The nanobody in this story covers a patch of a bacterial acylphosphatase made of one face of a helix, the loop that follows it, and a stretch near the C-terminus. All structures and outcomes here come from computer prediction, and none has been tested in the lab.

Target sequence: MKERWRFLIEGSVQGVGFRNSCRRRALDLGLCGWVRNLKDGVVEIQAEGDELALNELRLWCERGPSAATVKRVLLSKIPVTGNDWFDVRT

Starting nanobody: QVQLVESGGGLVQAGGSLRLSCAASRRGLSVIVAAWFRQAPGKEREFVAKILARNGATTYGDSVKGRFTISRDNAEYLVYLQMDSLKPEDTAVYYCAAFARDLLRPGSEYQDYWGQGTQVTVSS

Structure prediction before any mutation:
């Protein structure tokens, strides 16, 4: 069963390789969706796939890449879209 | 520059079968996920199937589930697509894709690789 989750990642999370590391992790977990930087310094992720894989991505997001300082991960469920690759958006 | 190259496309009658293969232009790719996409004229590119290198898990687009099988062989090809019970609606250019890293290039990062596509035409 597919679900889609929206993540808002707060902290020192831009300019530290977060988007590329997130994409690598998501694709390894078989998730689709995308990750992008928001203008307020937040990183937004939408990821779609199996609930166990989504939870693994959530756990990774609590730490992020080594250069990041993650202060908060805000999570919400949103409708599935059927997108089947994982991209970095600008 | 590593390139992905598809083969096995062609003309086939409805109800028939084809097997597509995708190879890298040289060795050294460490693959995380490999996939097939297709694009018919005037339509957006459509997901067909993907396979995770880590555990072999597969995912299929709804329109091909039960008819197509994605598989991986680490020997010569990155990925195969077995297409059975073909329909005229399966007519498209089929693209191989992989998220991978080139281990033979120092400092390389994981990135997308795409083939140039192979035509599959299913006649009624």
């Amino acid at each position: 069963m597919k679900e889609r989750w929206r993540f808002l990642i707060e902290g020192s999370v831009q300019g530290v390789g977060f988007r590329n590391s997130c994409r690598r992790r998501a694709l390894d977990l078989g998730l689709c969706g995308w990750v992008r930087n928001l203008k307020d310094g937040v990183v937004e992720i939408q990821a779609e796939g199996d609930e166990l894989a989504l939870n693994e991505l959530r756990l990774w997001c609590e730490r992020g890449p080594s250069a990041a300082t993650v202060k908060r991960v805000l999570l919400s469920k949103i409708p599935v879209t059927g997108n089947d690759w994982f991209d970095v958006r600008t | 520059q590593v390139q992905l190259v598809e083969s096995g496309g062609g003309l086939v009658q409805a109800g028939g079968s084809l097997r597509l293969s995708c190879a890298a232009s040289r060795r050294g790719l460490s693959v995380i996920v490999a996939a097939w996409f297709r694009q018919a004229p005037g339509k957006e590119r459509e997901f067909v199937a993907k396979i995770l290198a880590r555990n072999g898990a597969t995912t299929y687009g709804d329109s091909v589930k039960g008819r197509f099988t994605i598989s991986r062989d680490n020997a010569e090809y990155l990925v195969y697509l077995q297409m059975d019970s073909l329909k005229p609606e399966d007519t498209a250019v089929y693209y191989c894709a992989a998220f991978a890293r080139d281990l033979l290039r120092p400092g390389s990062e994981y990135q997308d690789y795409w083939g140039q596509g192979t035509q599959v035409t299913v006649s009624s």

The target's helix presents Arg23, Arg24, Leu27 and Asp28, and the next loop adds Gly30. Asp84, Trp85 and Asp87 complete the patch. The nanobody meets it with its three binding loops (CDR1, CDR2 and CDR3) and part of its framework. Numbering runs sequentially along each chain rather than following an antibody scheme. Every swap is in the nanobody, and each design is compared with the current lead, which at first is the starting sequence.

## Hydroxyls at 32 and 110

What do Ile32Thr and Tyr110Ser do? Ile32 in CDR1 lies against the target's Arg24, Leu27 and Asp28, while Tyr110 in CDR3 rests on Arg24.

Predicted affinity falls, and the nanobody has no reliable placement. Both new side chains are smaller and polar, so they probably cover the helix less well.

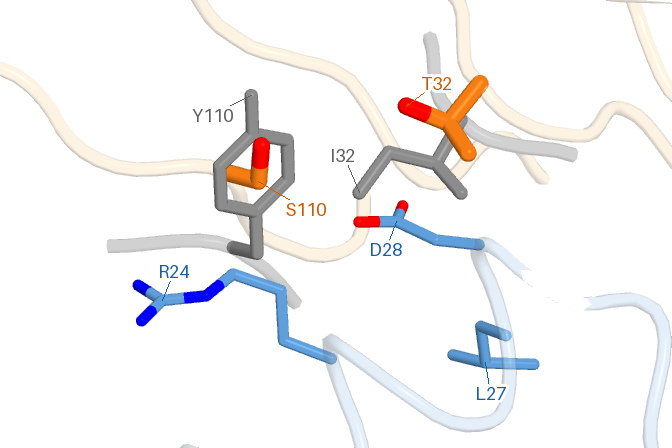
Ile32Thr and Tyr110Ser near target Arg24, Leu27 and Asp28, with old side chains gray, new ones orange and the target blue. The close-ups each come from a single predicted structure, whose polar contacts are dashed; the description keeps to bonds found in a majority of the models.

## Positions 30 and 104

Do Ser30Arg in CDR1 and Leu104Asn in CDR3 matter, when neither original residue keeps steady contact with the target?

Predicted affinity is essentially unchanged. The replacements find no lasting partners either, and the current lead stays.

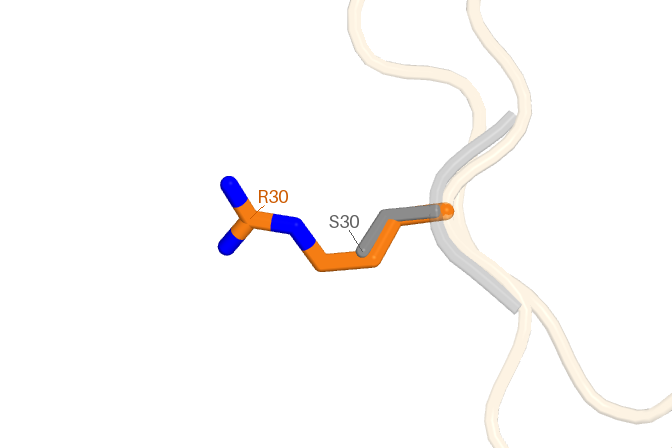
Ser30Arg, with no target residue close enough to draw.

## Aliphatic side chains in CDR3

What about Phe99Leu with Asp112Ile? Phe99 touches the target's Arg23, Arg24, Leu27 and Trp85. Asp112 forms a salt bridge with target Arg23 and a hydrogen bond to Trp85, though it sits near the like-charged Asp87.

The modelled interface deteriorates sharply, leaving no dependable pose. Losing a broad ring and a charge pair together could explain this, but their shares cannot be separated.

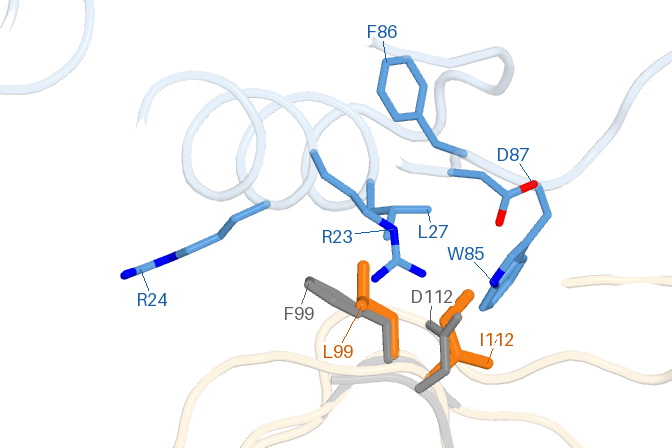
Phe99Leu and Asp112Ile laid onto the earlier pose, near target Arg23, Arg24, Leu27, Trp85 and Asp87.

## Different rings in CDR3

How do Phe99Tyr and Tyr110Trp compare with the original rings, both of which lean on the target's Arg24?

Predicted affinity rises, and this design becomes the current lead. Tyr99 keeps target Arg23, Arg24 and Leu27 but no longer touches Trp85, and Trp110 stays on Arg24. Aromatic faces pair well with arginine, so larger rings may suit this helix, though either swap could be responsible.

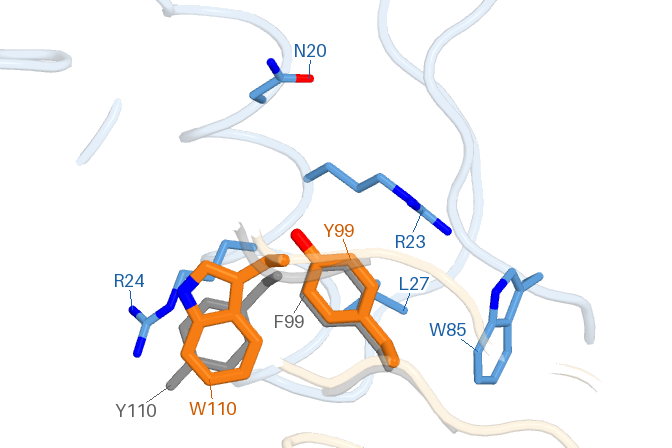
Phe99Tyr and Tyr110Trp beside target Arg23, Arg24, Leu27 and Trp85.

## Two charges and an isomer

What happens with Ser30Arg, Ile32Leu and Gln111Lys? Of the old residues, only Ile32 holds steady contact, with the target's Arg24, Leu27 and Asp28.

The modelled interface improves, and all three swaps enter the current lead. Leu32 touches only target Arg24, while Arg30 and Lys111 have no consistent partner, so the contacts do not explain the gain.

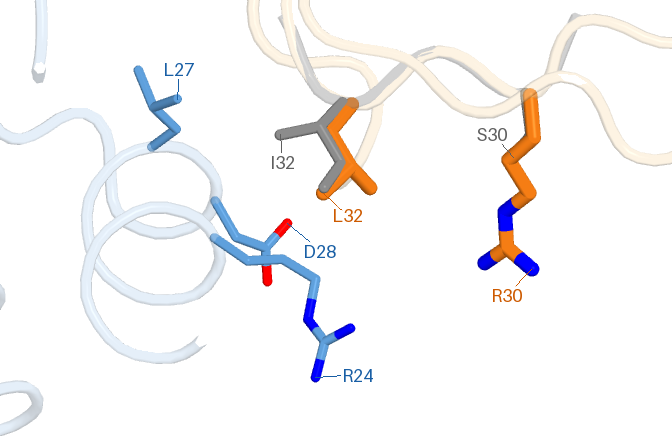
Ile32Leu and Ser30Arg near target Arg24, Leu27 and Asp28.

## Valine and an amide

What follows from Leu32Val and Asp112Asn? Leu32 rests on the target's Arg24, and Asp112 pairs with Arg23 while both packing against and hydrogen bonding to Trp85.

Predicted affinity falls steeply, with no settled binding position. Asparagine keeps aspartate's shape but lacks its charge, which suggests the salt bridge matters. The shorter valine may also contribute.

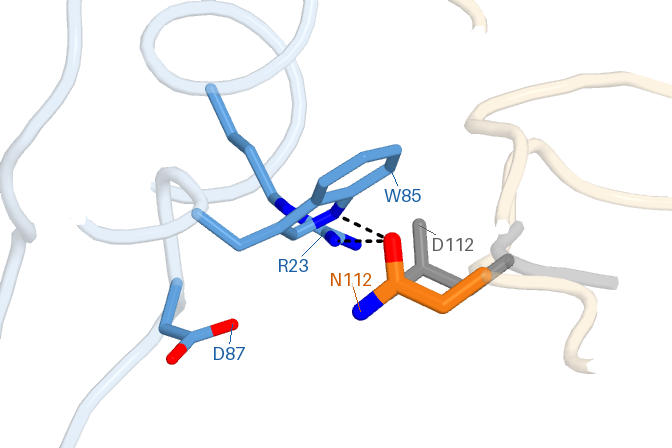
Asp112Asn beside target Arg23, Trp85 and Asp87.

## Proline in CDR2

How does Arg54Pro fare alongside Tyr99Phe? Arg54 in CDR2 holds the target's Asp28 through a salt bridge and a hydrogen bond to its backbone. Tyr99 covers target Arg23, Arg24 and Leu27.

A large deterioration leaves the modelled interface undefined. Phenylalanine was workable in the starting design, so suspicion falls mainly on proline, which can make neither of arginine's bonds and may distort the loop.

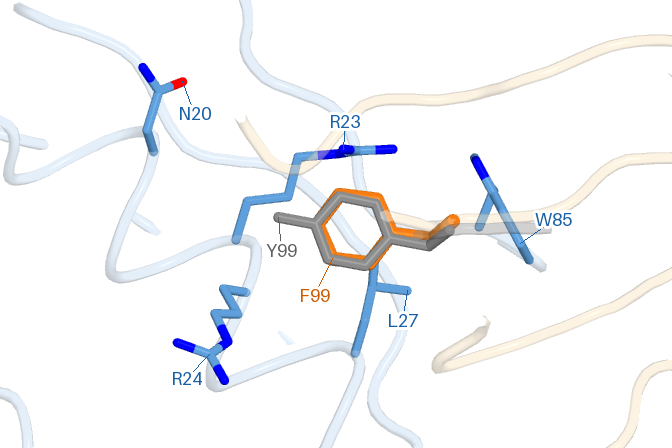
Tyr99Phe beside target Arg23, Arg24, Leu27 and Trp85.

## Positions 32 and 59

What comes of Leu32Ile with Thr59His? Leu32 touches just the target's Arg24, and Thr59 in CDR2 has no steady contact.

Predicted affinity rises, making this the current lead. Ile32 again reaches target Arg24, Leu27 and Asp28, while His59 only grazes Gly30. Isoleucine's branching may fit the helix more fully, although histidine could share the credit.

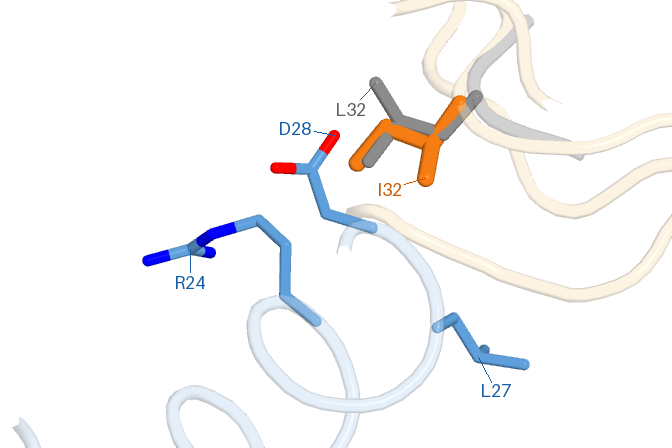
Leu32Ile against target Arg24, Leu27 and Asp28.

## Small residues in CDR2

Do Ala53Ser and Gly56Asp make a difference, at two positions without stable contact with the target?

The modelled interface holds about level. Neither polar replacement engages the target, and neither is carried forward.

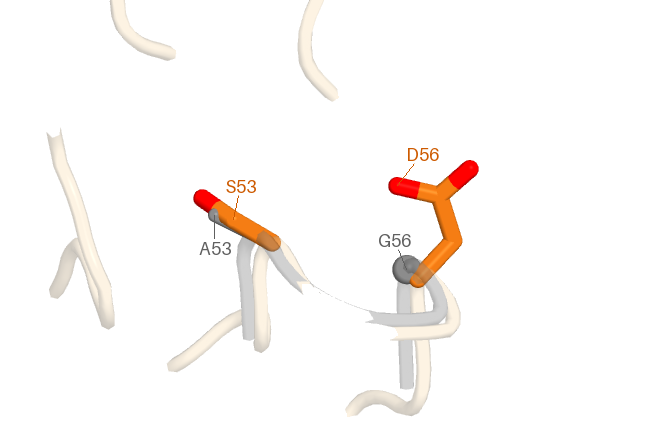
Ala53Ser and Gly56Asp, with no target residue within drawing range.

## Isoleucine and tyrosine in CDR2

What is the effect of Leu52Ile and Arg54Tyr? Leu52 sits on the target's Gly30, next to where Arg54 grips Asp28.

Predicted affinity falls a long way. Ile52 still sits on target Gly30, but Tyr54 merely brushes Asp28. The lost salt bridge and backbone hydrogen bond are the likeliest cause.

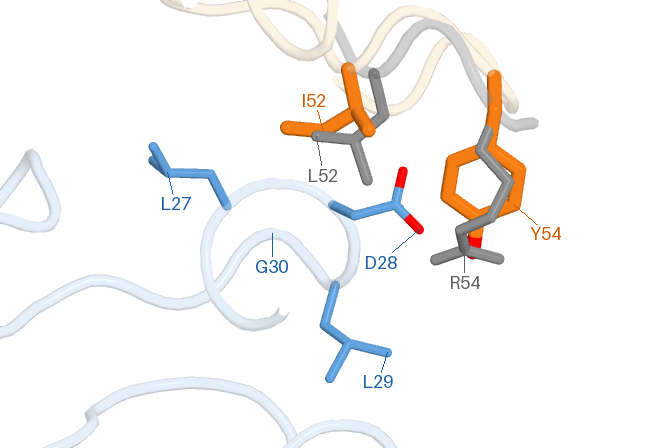
Leu52Ile and Arg54Tyr near target Leu27, Asp28 and Gly30.

## Around the target's Leu27

How does the nanobody respond to Val33Ala and Tyr99Ile? Val33 in CDR1 bridges the target's Leu27 and Trp85, and Tyr99 also touches Leu27 and the helix arginines.

The modelled interface deteriorates badly, and no trustworthy pose emerges. Both swaps remove bulk around target Leu27, plausibly hollowing out the hydrophobic center.

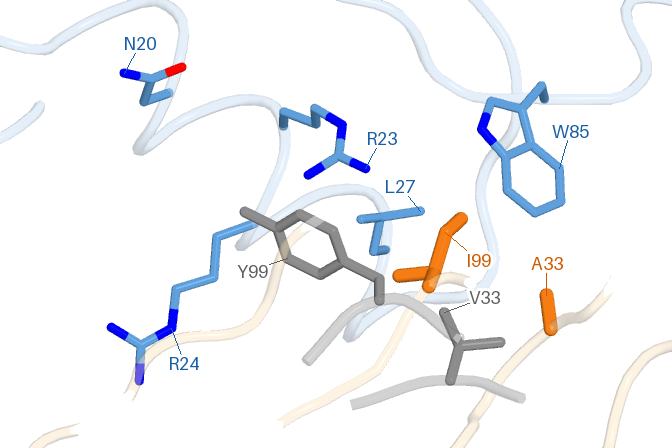
Tyr99Ile and Val33Ala near target Arg23, Arg24, Leu27 and Trp85.

## Hydroxyls at 32 and 54

What happens when Ile32Thr and Arg54Ser replace the residues that pack against and pair with the target's Asp28?

There is a large fall in predicted affinity. Thr32 hydrogen bonds to target Asp28 but loses the packing on Arg24 and Leu27, and Ser54 hardly reaches Asp28. A new hydrogen bond apparently cannot repay the lost packing and charge pairing.

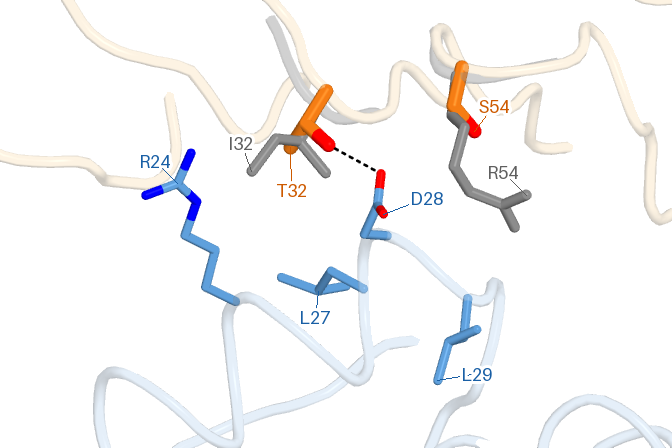
Ile32Thr and Arg54Ser beside target Arg24, Leu27 and Asp28.

## Two tyrosines and a leucine

What do Ile32Leu, Ala35Tyr and Leu52Tyr bring? Ile32 lies along the target's helix, Ala35 in CDR1 meets its Trp85, and Leu52 meets its Gly30.

The modelled interface deteriorates severely, with no convincing placement. Leu32 was tolerated earlier, so crowding by one or both tyrosines seems the more likely problem.

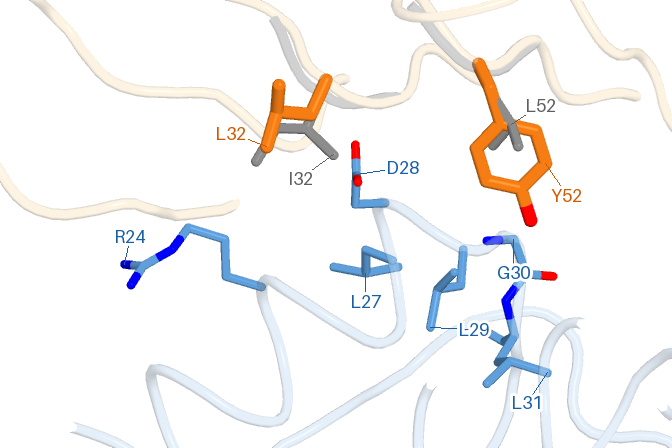
Leu52Tyr and Ile32Leu laid onto the earlier pose, near target Arg24, Leu27, Asp28 and Gly30.

## Rearranging the charges

Where do Arg54Asn, Tyr99Glu and Trp110Tyr lead? Arg54 binds the target's Asp28, Tyr99 covers Arg23, Arg24 and Leu27, and Trp110 rests on Arg24.

Predicted affinity falls sharply, and the pose shifts. Glu99 forms salt bridges with target Arg23 and Arg24, Asn54 hydrogen bonds to the backbone of Leu27, and Tyr110 hydrogen bonds to Arg24 and Asp28. The nanobody's Arg30 now pairs with target Asp28, but its Val33 and Ala35 leave target Trp85, and Val33 also loses Leu27. Despite some new packing elsewhere, the added polar bonds seem a poor trade for that hydrophobic fit.

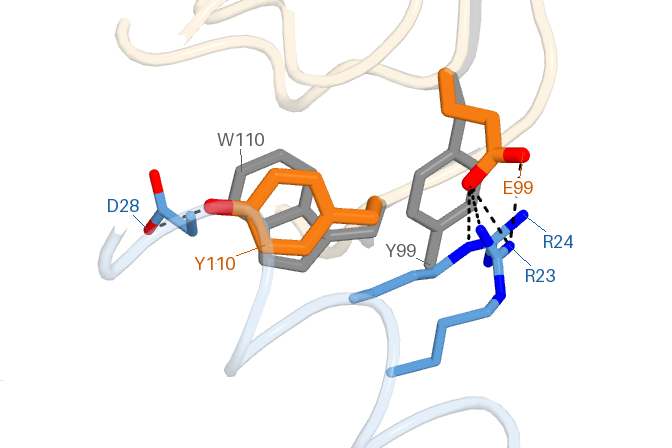
Tyr99Glu and Trp110Tyr near target Arg23, Arg24 and Asp28, with the old binder laid onto the new pose.

## Moving an arginine

What if Ile32Arg and Arg54Ala move an arginine from CDR2 to CDR1? Both old residues contact the target's Asp28, and Ile32 also touches Arg24 and Leu27.

The modelled interface deteriorates greatly and has no clear pose. Alanine cannot pair with target Asp28, and Arg32 may be repelled by the target's Arg24.

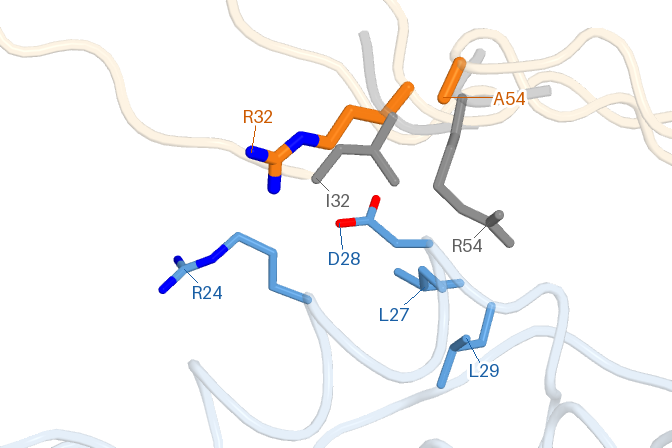
Ile32Arg and Arg54Ala near target Arg24, Leu27 and Asp28.

## Positions 35, 50 and 99

How do Ala35Gly, Lys50Val and Tyr99Phe play out? Ala35 touches the target's Trp85, Lys50 in CDR2 packs against Gly30 and hydrogen bonds to its backbone, and Tyr99 lies on the helix.

Predicted affinity drops heavily, and the placement becomes uncertain. Since Phe99 served at the start, the missing alanine methyl or lysine hydrogen bond is the more probable cause.

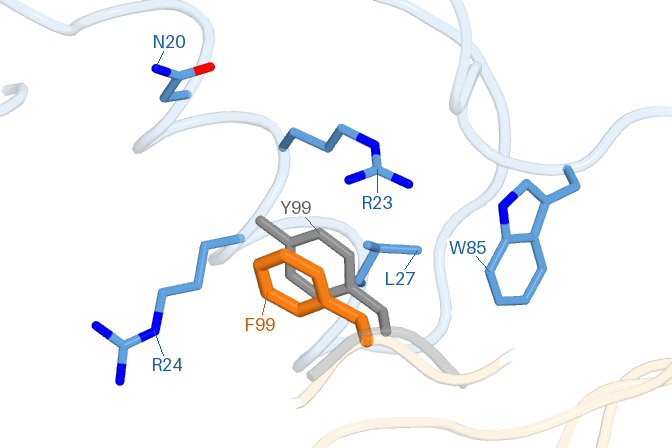
Tyr99Phe near target Arg23, Arg24, Leu27 and Trp85.

## Leucine and glutamate

What results from Ala35Leu and Trp110Glu, where the old residues rest on the target's Trp85 and Arg24, respectively?

The modelled interface deteriorates by a wide margin, without a credible pose. Leucine may crowd target Trp85, and glutamate, although opposite in charge to Arg24, offers it no ring to lie against.

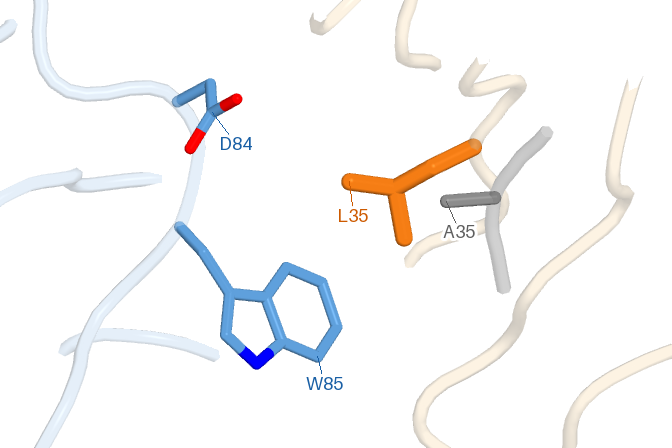
Ala35Leu beside target Asp84 and Trp85.

## What this target wants

The best design overall is the one produced by Leu32Ile and Thr59His. It differs from the start by Ser30Arg, Thr59His, Phe99Tyr, Tyr110Trp and Gln111Lys, with much higher predicted affinity and a confidently modelled interface.

Final nanobody: QVQLVESGGGLVQAGGSLRLSCAASRRGLRVIVAAWFRQAPGKEREFVAKILARNGATHYGDSVKGRFTISRDNAEYLVYLQMDSLKPEDTAVYYCAAYARDLLRPGSEWKDYWGQGTQVTVSS

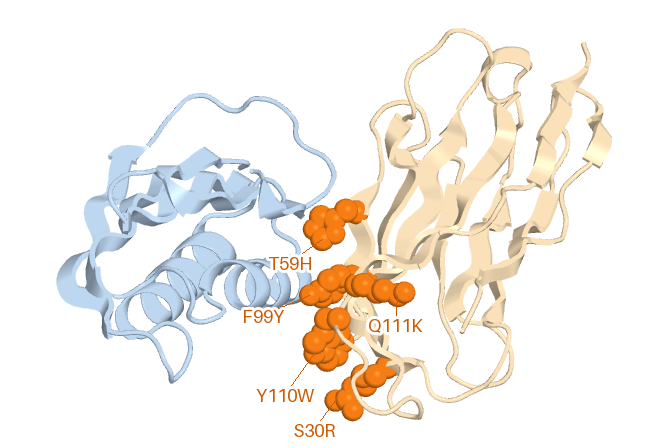
The final complex, with the target pale blue, the nanobody pale orange and side chains that differ from the start as orange spheres.

Because swaps always came in groups, the lessons for single positions are inferences. Along the target's helix, the predictions favor aromatic rings, with nanobody Tyr99 and Trp110 against the arginines, and a hydrophobic residue such as Ile32 beside them. Around target Leu27 and Trp85, they favor keeping the nanobody's compact Val33 and Ala35. Framework residues Phe37 and Phe47 touch target Trp85 and Asp84, respectively, but were never varied.

The predictions also favor keeping the nanobody's charged anchors: Arg54 for target Asp28, Asp112 for target Arg23 and, on thinner evidence, Lys50 for the backbone of target Gly30, where Leu52 also packs. Nanobody positions without steady contact, such as 53, 56 and 104, appear more forgiving. What they disfavor is removing those anchors, changing the size of residue 35, or trading hydrophobic and aromatic packing for polar side chains, even when new hydrogen bonds or salt bridges appear.